Client: The target is a TetR family transcriptional regulator from Chitinophaga: MRPQKIDDTRLIEGLMSVLQSKGFEGASLNDLAQASGLQKASLYHRFPGGKNSIALMVLQFVNDWIKDHIYLVLTDKEVAPAKKLSRAVRNIRDLYQNGEKSCILNALSLDSGLVVVGDEIGKAMQLWIDAFTAFGIEQGFTPAQAKAKATQSLILVQGSLILAKGLGDPAYFHKAMSDLEKLFNNS

The starting minibinder is: NKEEDKKEEKEMMKLLVKLYRALRKYDDTEIKYKIAEVESYIQQMMKTDDKEEKKELKKKALKVLDEIFELYKGYKPNKDVEKYYKKLKKKLQ

The two are predicted to dock like this:
Amino acid sequence: MRPQKIDDTRLIEGLMSVLQSKGFEGASLNDLAQASGLQKASLYHRFPGGKNSIALMVLQFVNDWIKDHIYLVLTDKEVAPAKKLSRAVRNIRDLYQNGEKSCILNALSLDSGLVVVGDEIGKAMQLWIDAFTAFGIEQGFTPAQAKAKATQSLILVQGSLILAKGLGDPAYFHKAMSDLEKLFNNS
Amino acid sequence: NKEEDKKEEKEMMKLLVKLYRALRKYDDTEIKYKIAEVESYIQQMMKTDDKEEKKELKKKALKVLDEIFELYKGYKPNKDVEKYYKKLKKKLQ
Repeated sequence: MRPQKIDDTRLIEGLMSVLQSKGFEGASLNDLAQASGLQKASLYHRFPGGKNSIALMVLQFVNDWIKDHIYLVLTDKEVAPAKKLSRAVRNIRDLYQNGEKSCILNALSLDSGLVVVGDEIGKAMQLWIDAFTAFGIEQGFTPAQAKAKATQSLILVQGSLILAKGLGDPAYFHKAMSDLEKLFNNS
Repeated sequence: NKEEDKKEEKEMMKLLVKLYRALRKYDDTEIKYKIAEVESYIQQMMKTDDKEEKKELKKKALKVLDEIFELYKGYKPNKDVEKYYKKLKKKLQ
């Protein structure tokens, strides 16, 4: 294992935390340097594209997380469907610290005009929708029904995190997670 | 003038988007980071009124754009990549 891989994880977490709290436009290179433990010159040398390169790296990490903790979990044929869903929801709760953290996709999704970053955001959202769509089809819903429910799952997570932050109450996120588990019930 | 510079810089960005859309099927991480770097230089051009700073940013963007094209040559030919590379290169010169 390369030593850079371990250091890169801590670097990514620090950089992601700043982007989550301040957004893409609100995060300065000074903020990012401080959170990473790197001097500003070292950060620029490592990321010549500045915030664009940093956001790209963070979003590639987010895409990998969705693949590993949502997509592969929901499509694991060796696990009962109810357990798949509860595991995916648990992973979502853990990522957002039960509604205490903002969503990185929201923080970066606004009209920043980022060509590659915008594409990576779309890939993350599509991967999420694909994962829950595949799960819904396994539950017996039509492709159209499953896609509508998958879209709703993303709306619930994103919308509830905005409400939790804006109203200062993580209960909105807790309710949304409960609603997400019920969304795929036929009864 | 400032209005003409803004129009030209918006056009550079539109060409960069088209170039990336043609390149993204290769899913090449190095190309993605270099596109993000070119985007950063164009964004910096949009934020300054200093003509010498714009000229230096164009030079940096052009150098990285040429590096993108060199990486592209390792893939099967794509007329859209070559078209938008040439158009963007002309704007940056």

Consultant: Every structure and binding effect here is a computational prediction, not a measurement.

Client: What does R24A+Y33R do? Binder Arg24 forms a salt bridge with target Asp119, while Tyr33 lies against target Ser53, Leu56 and Met57 and hydrogen-bonds to Gln60.

Consultant: Computed binding goes down sharply, and the variant finds no reliable placement. Losing a charge pair and an aromatic contact together probably costs too much.

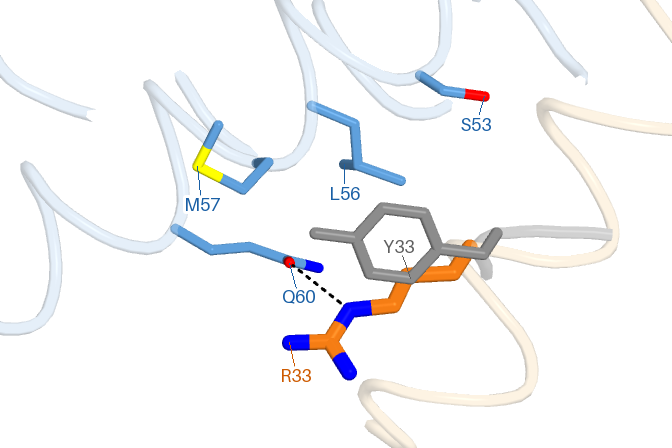
Y33R near target Ser53, Leu56, Met57 and Gln60, with the old side chain gray, the new one orange and target residues blue. In every panel, a dashed line is a polar contact in that particular model; a bond that most other predictions lack is treated as absent in the text.

Client: And I35V+Q43W? Ile35 rests on target Val116, and Gln43 hydrogen-bonds to target Asn52.

Consultant: Computed binding holds level. Val35 keeps the hydrophobic contact, while Trp43 only grazes target Asn52 and Gly113, suggesting that hydrogen bond is dispensable.

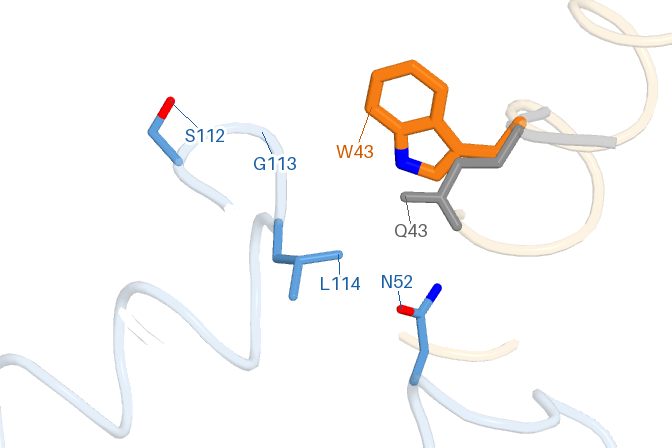
Q43W beside target Asn52, Gly113 and Leu114.

Client: What about T29N+E39Q? Thr29 brushes target Gln60. Glu39 contacts target Leu114 and hydrogen-bonds to the Val115 backbone.

Consultant: The prediction is about even with the parent, still the starting design. Asn29 hydrogen-bonds to Gln60, which Tyr33 now also packs against. Gln39 keeps Leu114 but bonds to the target's Gly113 backbone instead, so a negative charge seems optional there.

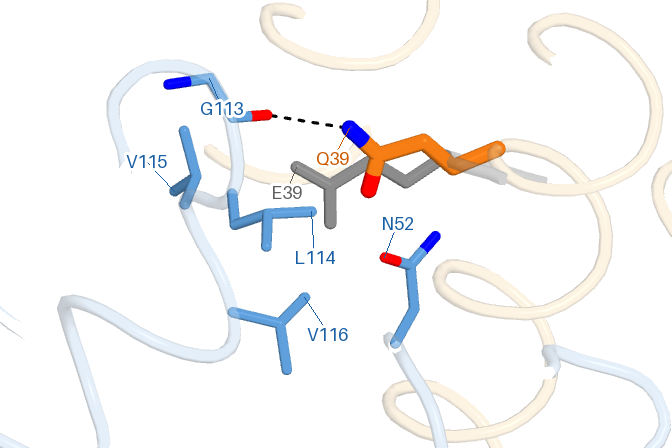
E39Q with target Gly113, Leu114 and Val115.

Client: Y33Q+I35L+E39S changes the residues touching target Leu56, Val116 and Leu114, respectively. How does it fare?

Consultant: It comes out far behind in the prediction, with no dependable binding arrangement. Three contact points change at once, so none can take the blame alone.

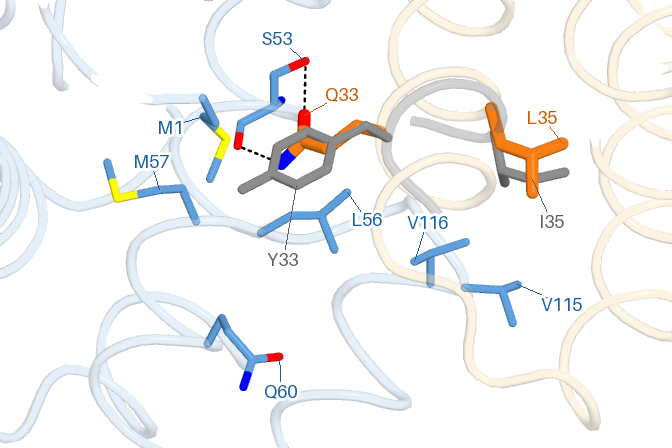
Y33Q+I35L near target Leu56, Met57 and Val116.

Client: In Y20M+K32A+S40E, Tyr20 covers target Val115 and Val116 and hydrogen-bonds to Asp119. Lys32 touches target Val116 and pairs with Glu120, and Ser40 meets target Gly49.

Consultant: Computed binding goes down steeply, and the model cannot place the binder with confidence. Methionine and alanine give up both polar links to the target's acidic residues, a plausible cause, though Glu40 may contribute.

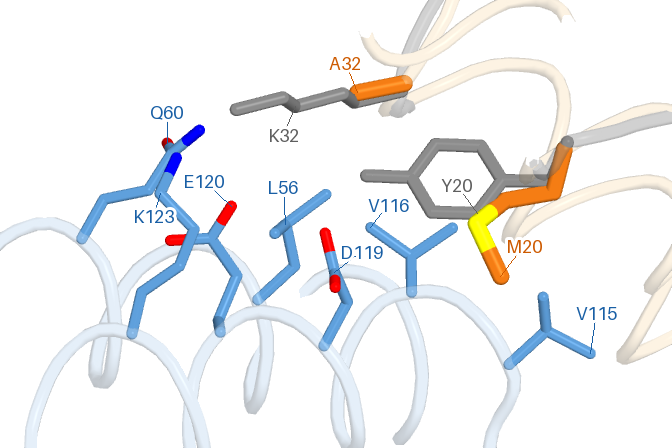
Y20M+K32A laid onto the parent's pose, near target Val116, Asp119 and Glu120.

Client: How about D27S+E37Q+E39K? Asp27 pairs with target Lys123, Glu37 lies on target Pro48 and Gly49, and Glu39 on target Leu114.

Consultant: This falls far behind in the prediction, without a trustworthy pose. Three negative charges go and a positive one arrives, which may upset the electrostatic match.

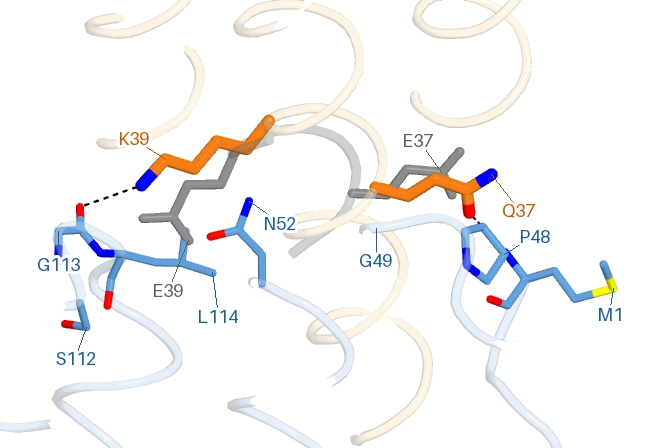
E39K+E37Q around target Pro48, Gly49 and Leu114.

Client: And V17A+I35R, where Val17 touches target Val115 and Ile35 target Val116?

Consultant: Computed binding goes down a long way. Arg35 still reaches Val116, but Ala17 has no lasting contact, and binder Lys32, Ala36 and Glu37 each lose an interaction. A long, charged side chain on a hydrophobic spot may shift the whole helix.

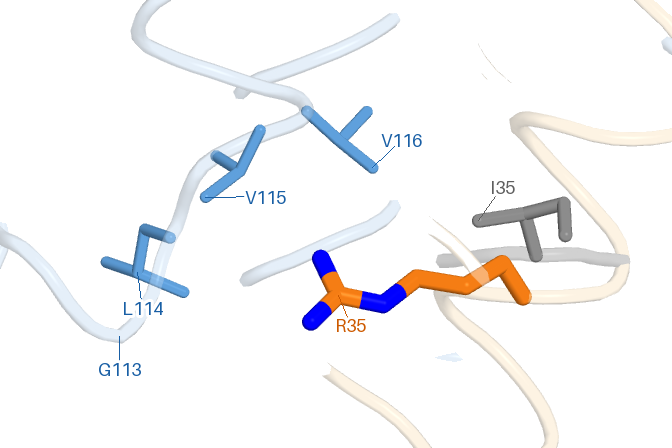
I35R beside target Val115 and Val116.

Client: What happens with Y33Q+A36V+E39D? Tyr33 lies on the target's Ser53 to Gln60 stretch, Ala36 touches and backbone-bonds to target Asn52, and Glu39 meets target Leu114 and Val115.

Consultant: Computed binding is essentially unchanged. Gln33 hydrogen-bonds to Ser53, Asp39 keeps Leu114, and Val36 reaches target Asn52, Ser53, Leu114 and Val116. That wider packing may offset the missing ring and several contacts lost elsewhere.

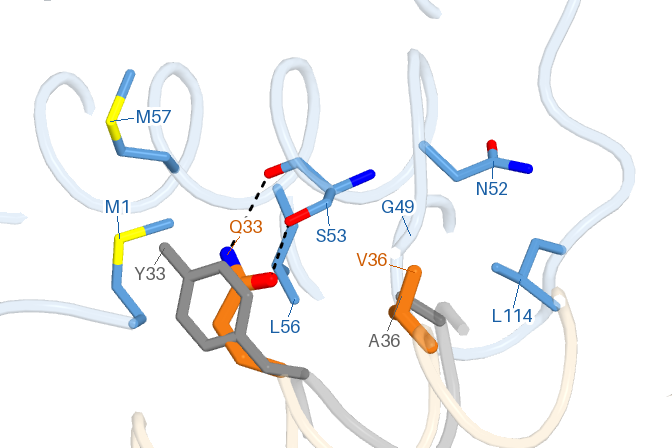
Y33Q+A36V among target Asn52, Ser53, Leu56 and Leu114.

Client: What about E37F+S40D? Both old residues touch target Gly49, and Glu37 also touches Pro48.

Consultant: The variant comes out far behind in the prediction, with no convincing pose. A bulky ring may fit poorly against this target loop, but the two mutations aren't separated.

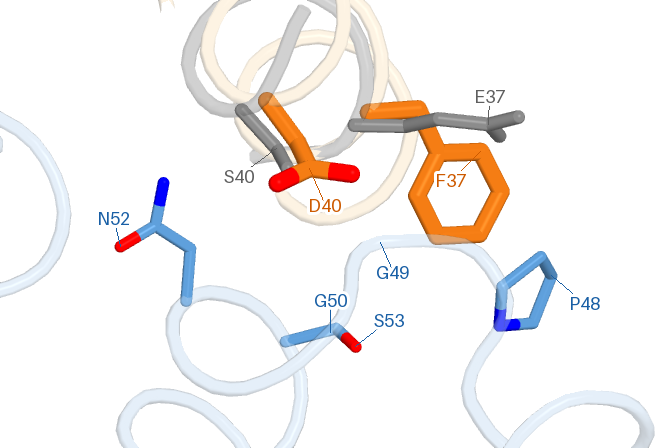
E37F+S40D by target Pro48, Gly49 and Gly50.

Client: And L16Q+R24E+E39S? Leu16 has no regular target contact, Arg24 pairs with target Asp119, and Glu39 meets target Leu114 and Val115.

Consultant: Computed binding goes down. Gln16 makes no steady contact either, Glu24 puts a negative charge beside Asp119, and Ser39 only skims target Asn52 and Leu114. Binder Ile35 also leaves target Val116. Repulsion and thinner packing probably both matter.

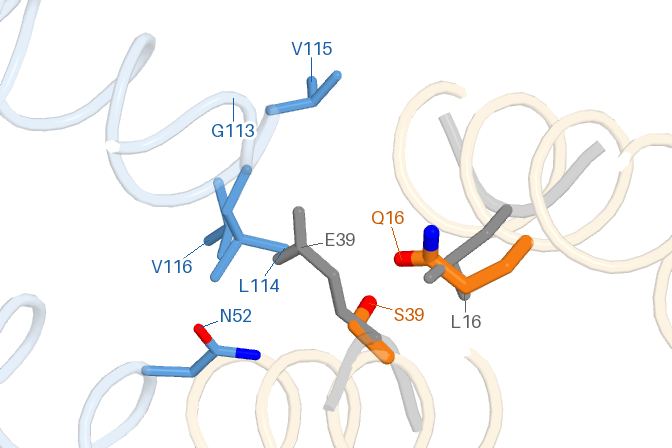
E39S+L16Q, with target Asn52, Leu114 and Val115.

Client: R24N+K32V+A36Y replaces the partners of target Asp119, Glu120 and Asn52, respectively. What follows?

Consultant: A large drop in computed binding, and no reliable placement. Neither asparagine nor valine can form a salt bridge, and tyrosine may be too big for a site that accommodates alanine or valine.

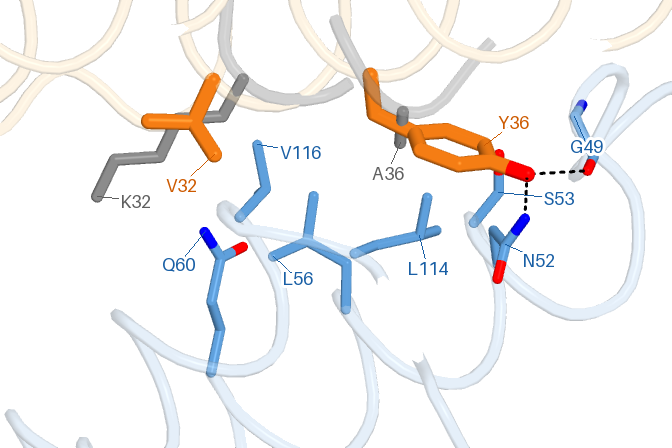
A36Y+K32V near target Asn52, Leu56 and Val116.

Client: How does E39D+S40P do? Glu39 contacts target Leu114 and Val115, and Ser40 target Gly49.

Consultant: It comes out behind in the prediction. Asp39 keeps Leu114 and Pro40 keeps Gly49, but the binder's hydrogen bonds to target Asn52 from Ala36 and Gln43 disappear. Since Asp39 is tolerated in an earlier variant, I suspect proline distorts the binder's second helix.

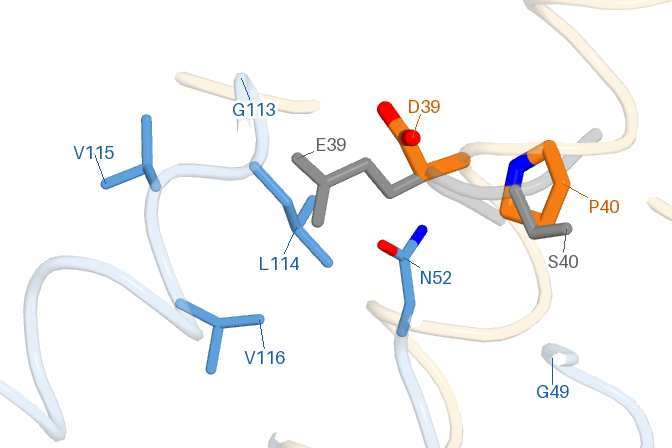
E39D+S40P beside target Gly49, Asn52 and Leu114.

Client: And V17A+Y20H+E37Q? Val17 touches target Val115, Tyr20 target Val115, Val116 and Asp119, and Glu37 target Pro48 and Gly49.

Consultant: Computed binding stays about where it is. His20 loses Val116 but preserves a ring on Val115 and the hydrogen bond to Asp119, while Ala17 and Gln37 keep their predecessors' contacts. That points toward Arg35, rather than Ala17, as the trouble in V17A+I35R.

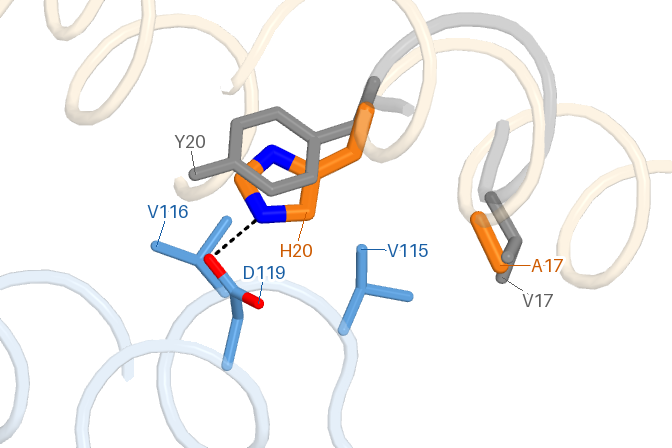
Y20H+V17A with target Val115, Val116 and Asp119.

Client: What about Y33F+E37M? Tyr33 packs around target Leu56 and hydrogen-bonds to Gln60, and Glu37 spans target Pro48 and Gly49.

Consultant: Here computed binding goes down. Phe33 keeps the packing but has no hydroxyl to bond with Gln60, and Met37 retains only Pro48. Both sites may prefer a polar group.

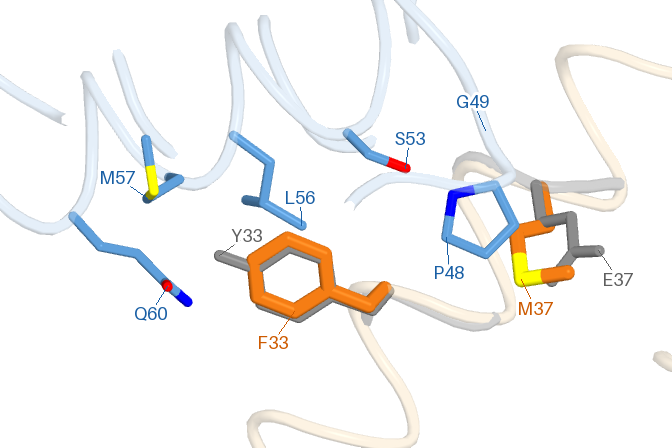
Y33F+E37M near target Pro48, Leu56 and Gln60.

Client: And V17T+T29N? Val17 rests on target Val115, and Thr29 just reaches target Gln60.

Consultant: It comes out ahead in the prediction and becomes the parent. Thr17 only grazes Val115, but Asn29 hydrogen-bonds to Gln60. Binder Tyr33 gains packing on Gln60 and Glu39 on target Asn52, though Ala36 loses its backbone bond. The Gln60 contacts are a plausible reason, yet T29N+E39Q makes them without a gain, so Asn29 cannot take sole credit.

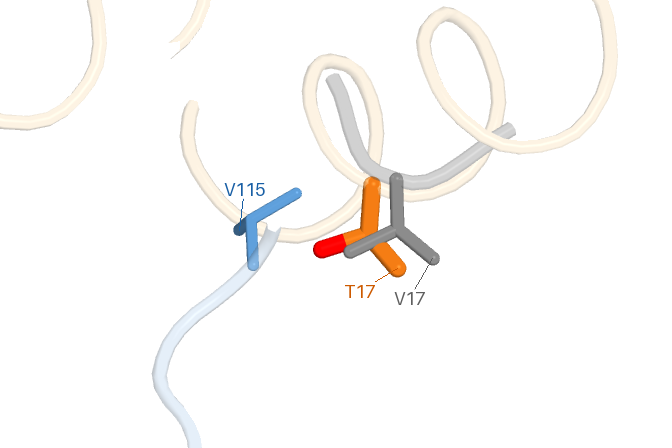
V17T next to target Val115.

Client: What does S40D+Q44R+K76P do to this parent? Ser40 now both touches target Gly49 and hydrogen-bonds to its backbone. Binder Gln44 and Lys76 have no steady target contact.

Consultant: Computed binding goes up, and all three mutations carry forward. Asp40 stays on Gly49 and hydrogen-bonds to target Tyr44 instead, which binder Arg44 lightly touches. Pro76, in a loop, makes no contact. A carboxylate suits a tyrosine hydroxyl, but Asp40 fares badly alongside Phe37, so any benefit seems to depend on its surroundings.

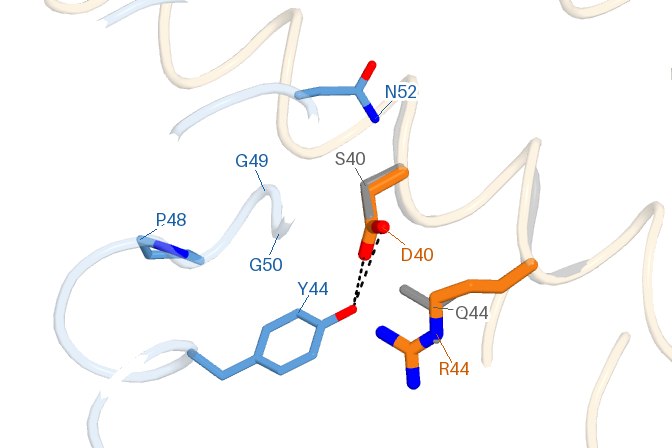
S40D+Q44R near target Tyr44, Pro48 and Gly49.

Client: And Y20F+R24M+Y33F? Tyr20 and Arg24 both bond to target Asp119, and Tyr33 now hydrogen-bonds to target Gln60 and the Met57 backbone.

Consultant: It comes out far behind in the prediction. Both phenylalanines keep the packing but lose the hydrogen bonds, Met24 hardly reaches Asp119, and binder Lys47 loses its salt bridge with target Glu25. Hydrophobic contact apparently cannot replace these polar links.

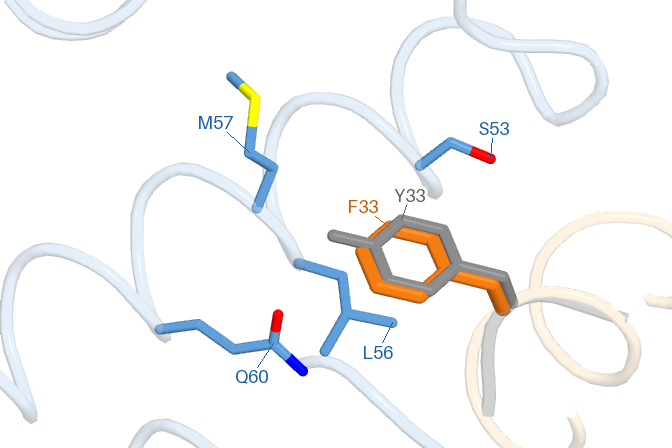
Y33F against target Ser53, Leu56, Met57 and Gln60.

Client: Which design is best overall?

Consultant: The one carrying V17T+T29N+S40D+Q44R+K76P, which is far ahead of the start in the prediction and has a confidently modelled interface: NKEEDKKEEKEMMKLLTKLYRALRKYDDNEIKYKIAEVEDYIQRMMKTDDKEEKKELKKKALKVLDEIFELYKGYPPNKDVEKYYKKLKKKLQ

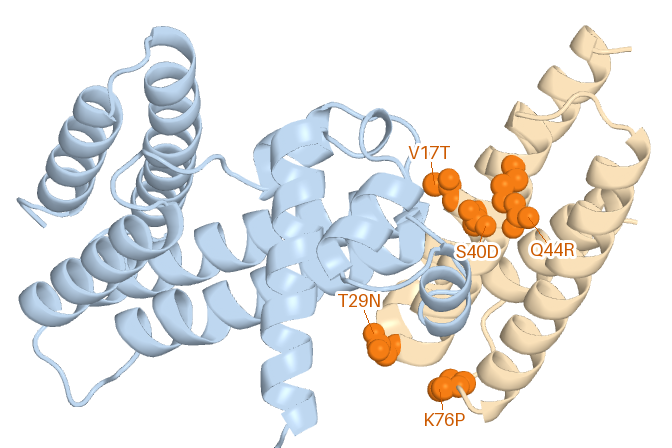
The whole final complex, with the target pale blue, the binder pale orange and side chains that differ from the start as orange spheres.

Client: So what does this target want from a binder?

Consultant: The predictions favor packing backed by polar bonds, though combined mutations leave individual roles uncertain. Binder position 20 suits a hydrogen-bonding ring, tyrosine or histidine, over target Val115 and Asp119. Tyr33 covers target Leu56 and Met57 and, with Asn29, bonds to Gln60. Binder Arg24, Lys32, Asp27 and Lys47 complement target Asp119, Glu120, Lys123 and Glu25, respectively.

Along the binder's second helix, the predictions favor isoleucine or valine at 35 for target Val116, and alanine or valine at 36 for target Asn52. Glutamate or glutamine suits 37 and 39, against the target's loops, and aspartate at 40 can reach target Tyr44.

They argue against removing Arg24 or Lys32, stripping the tyrosine hydroxyls, or placing an acid beside target Asp119. Arginine at 35, large aromatics at 36 or 37, and proline at 40 also look best avoided.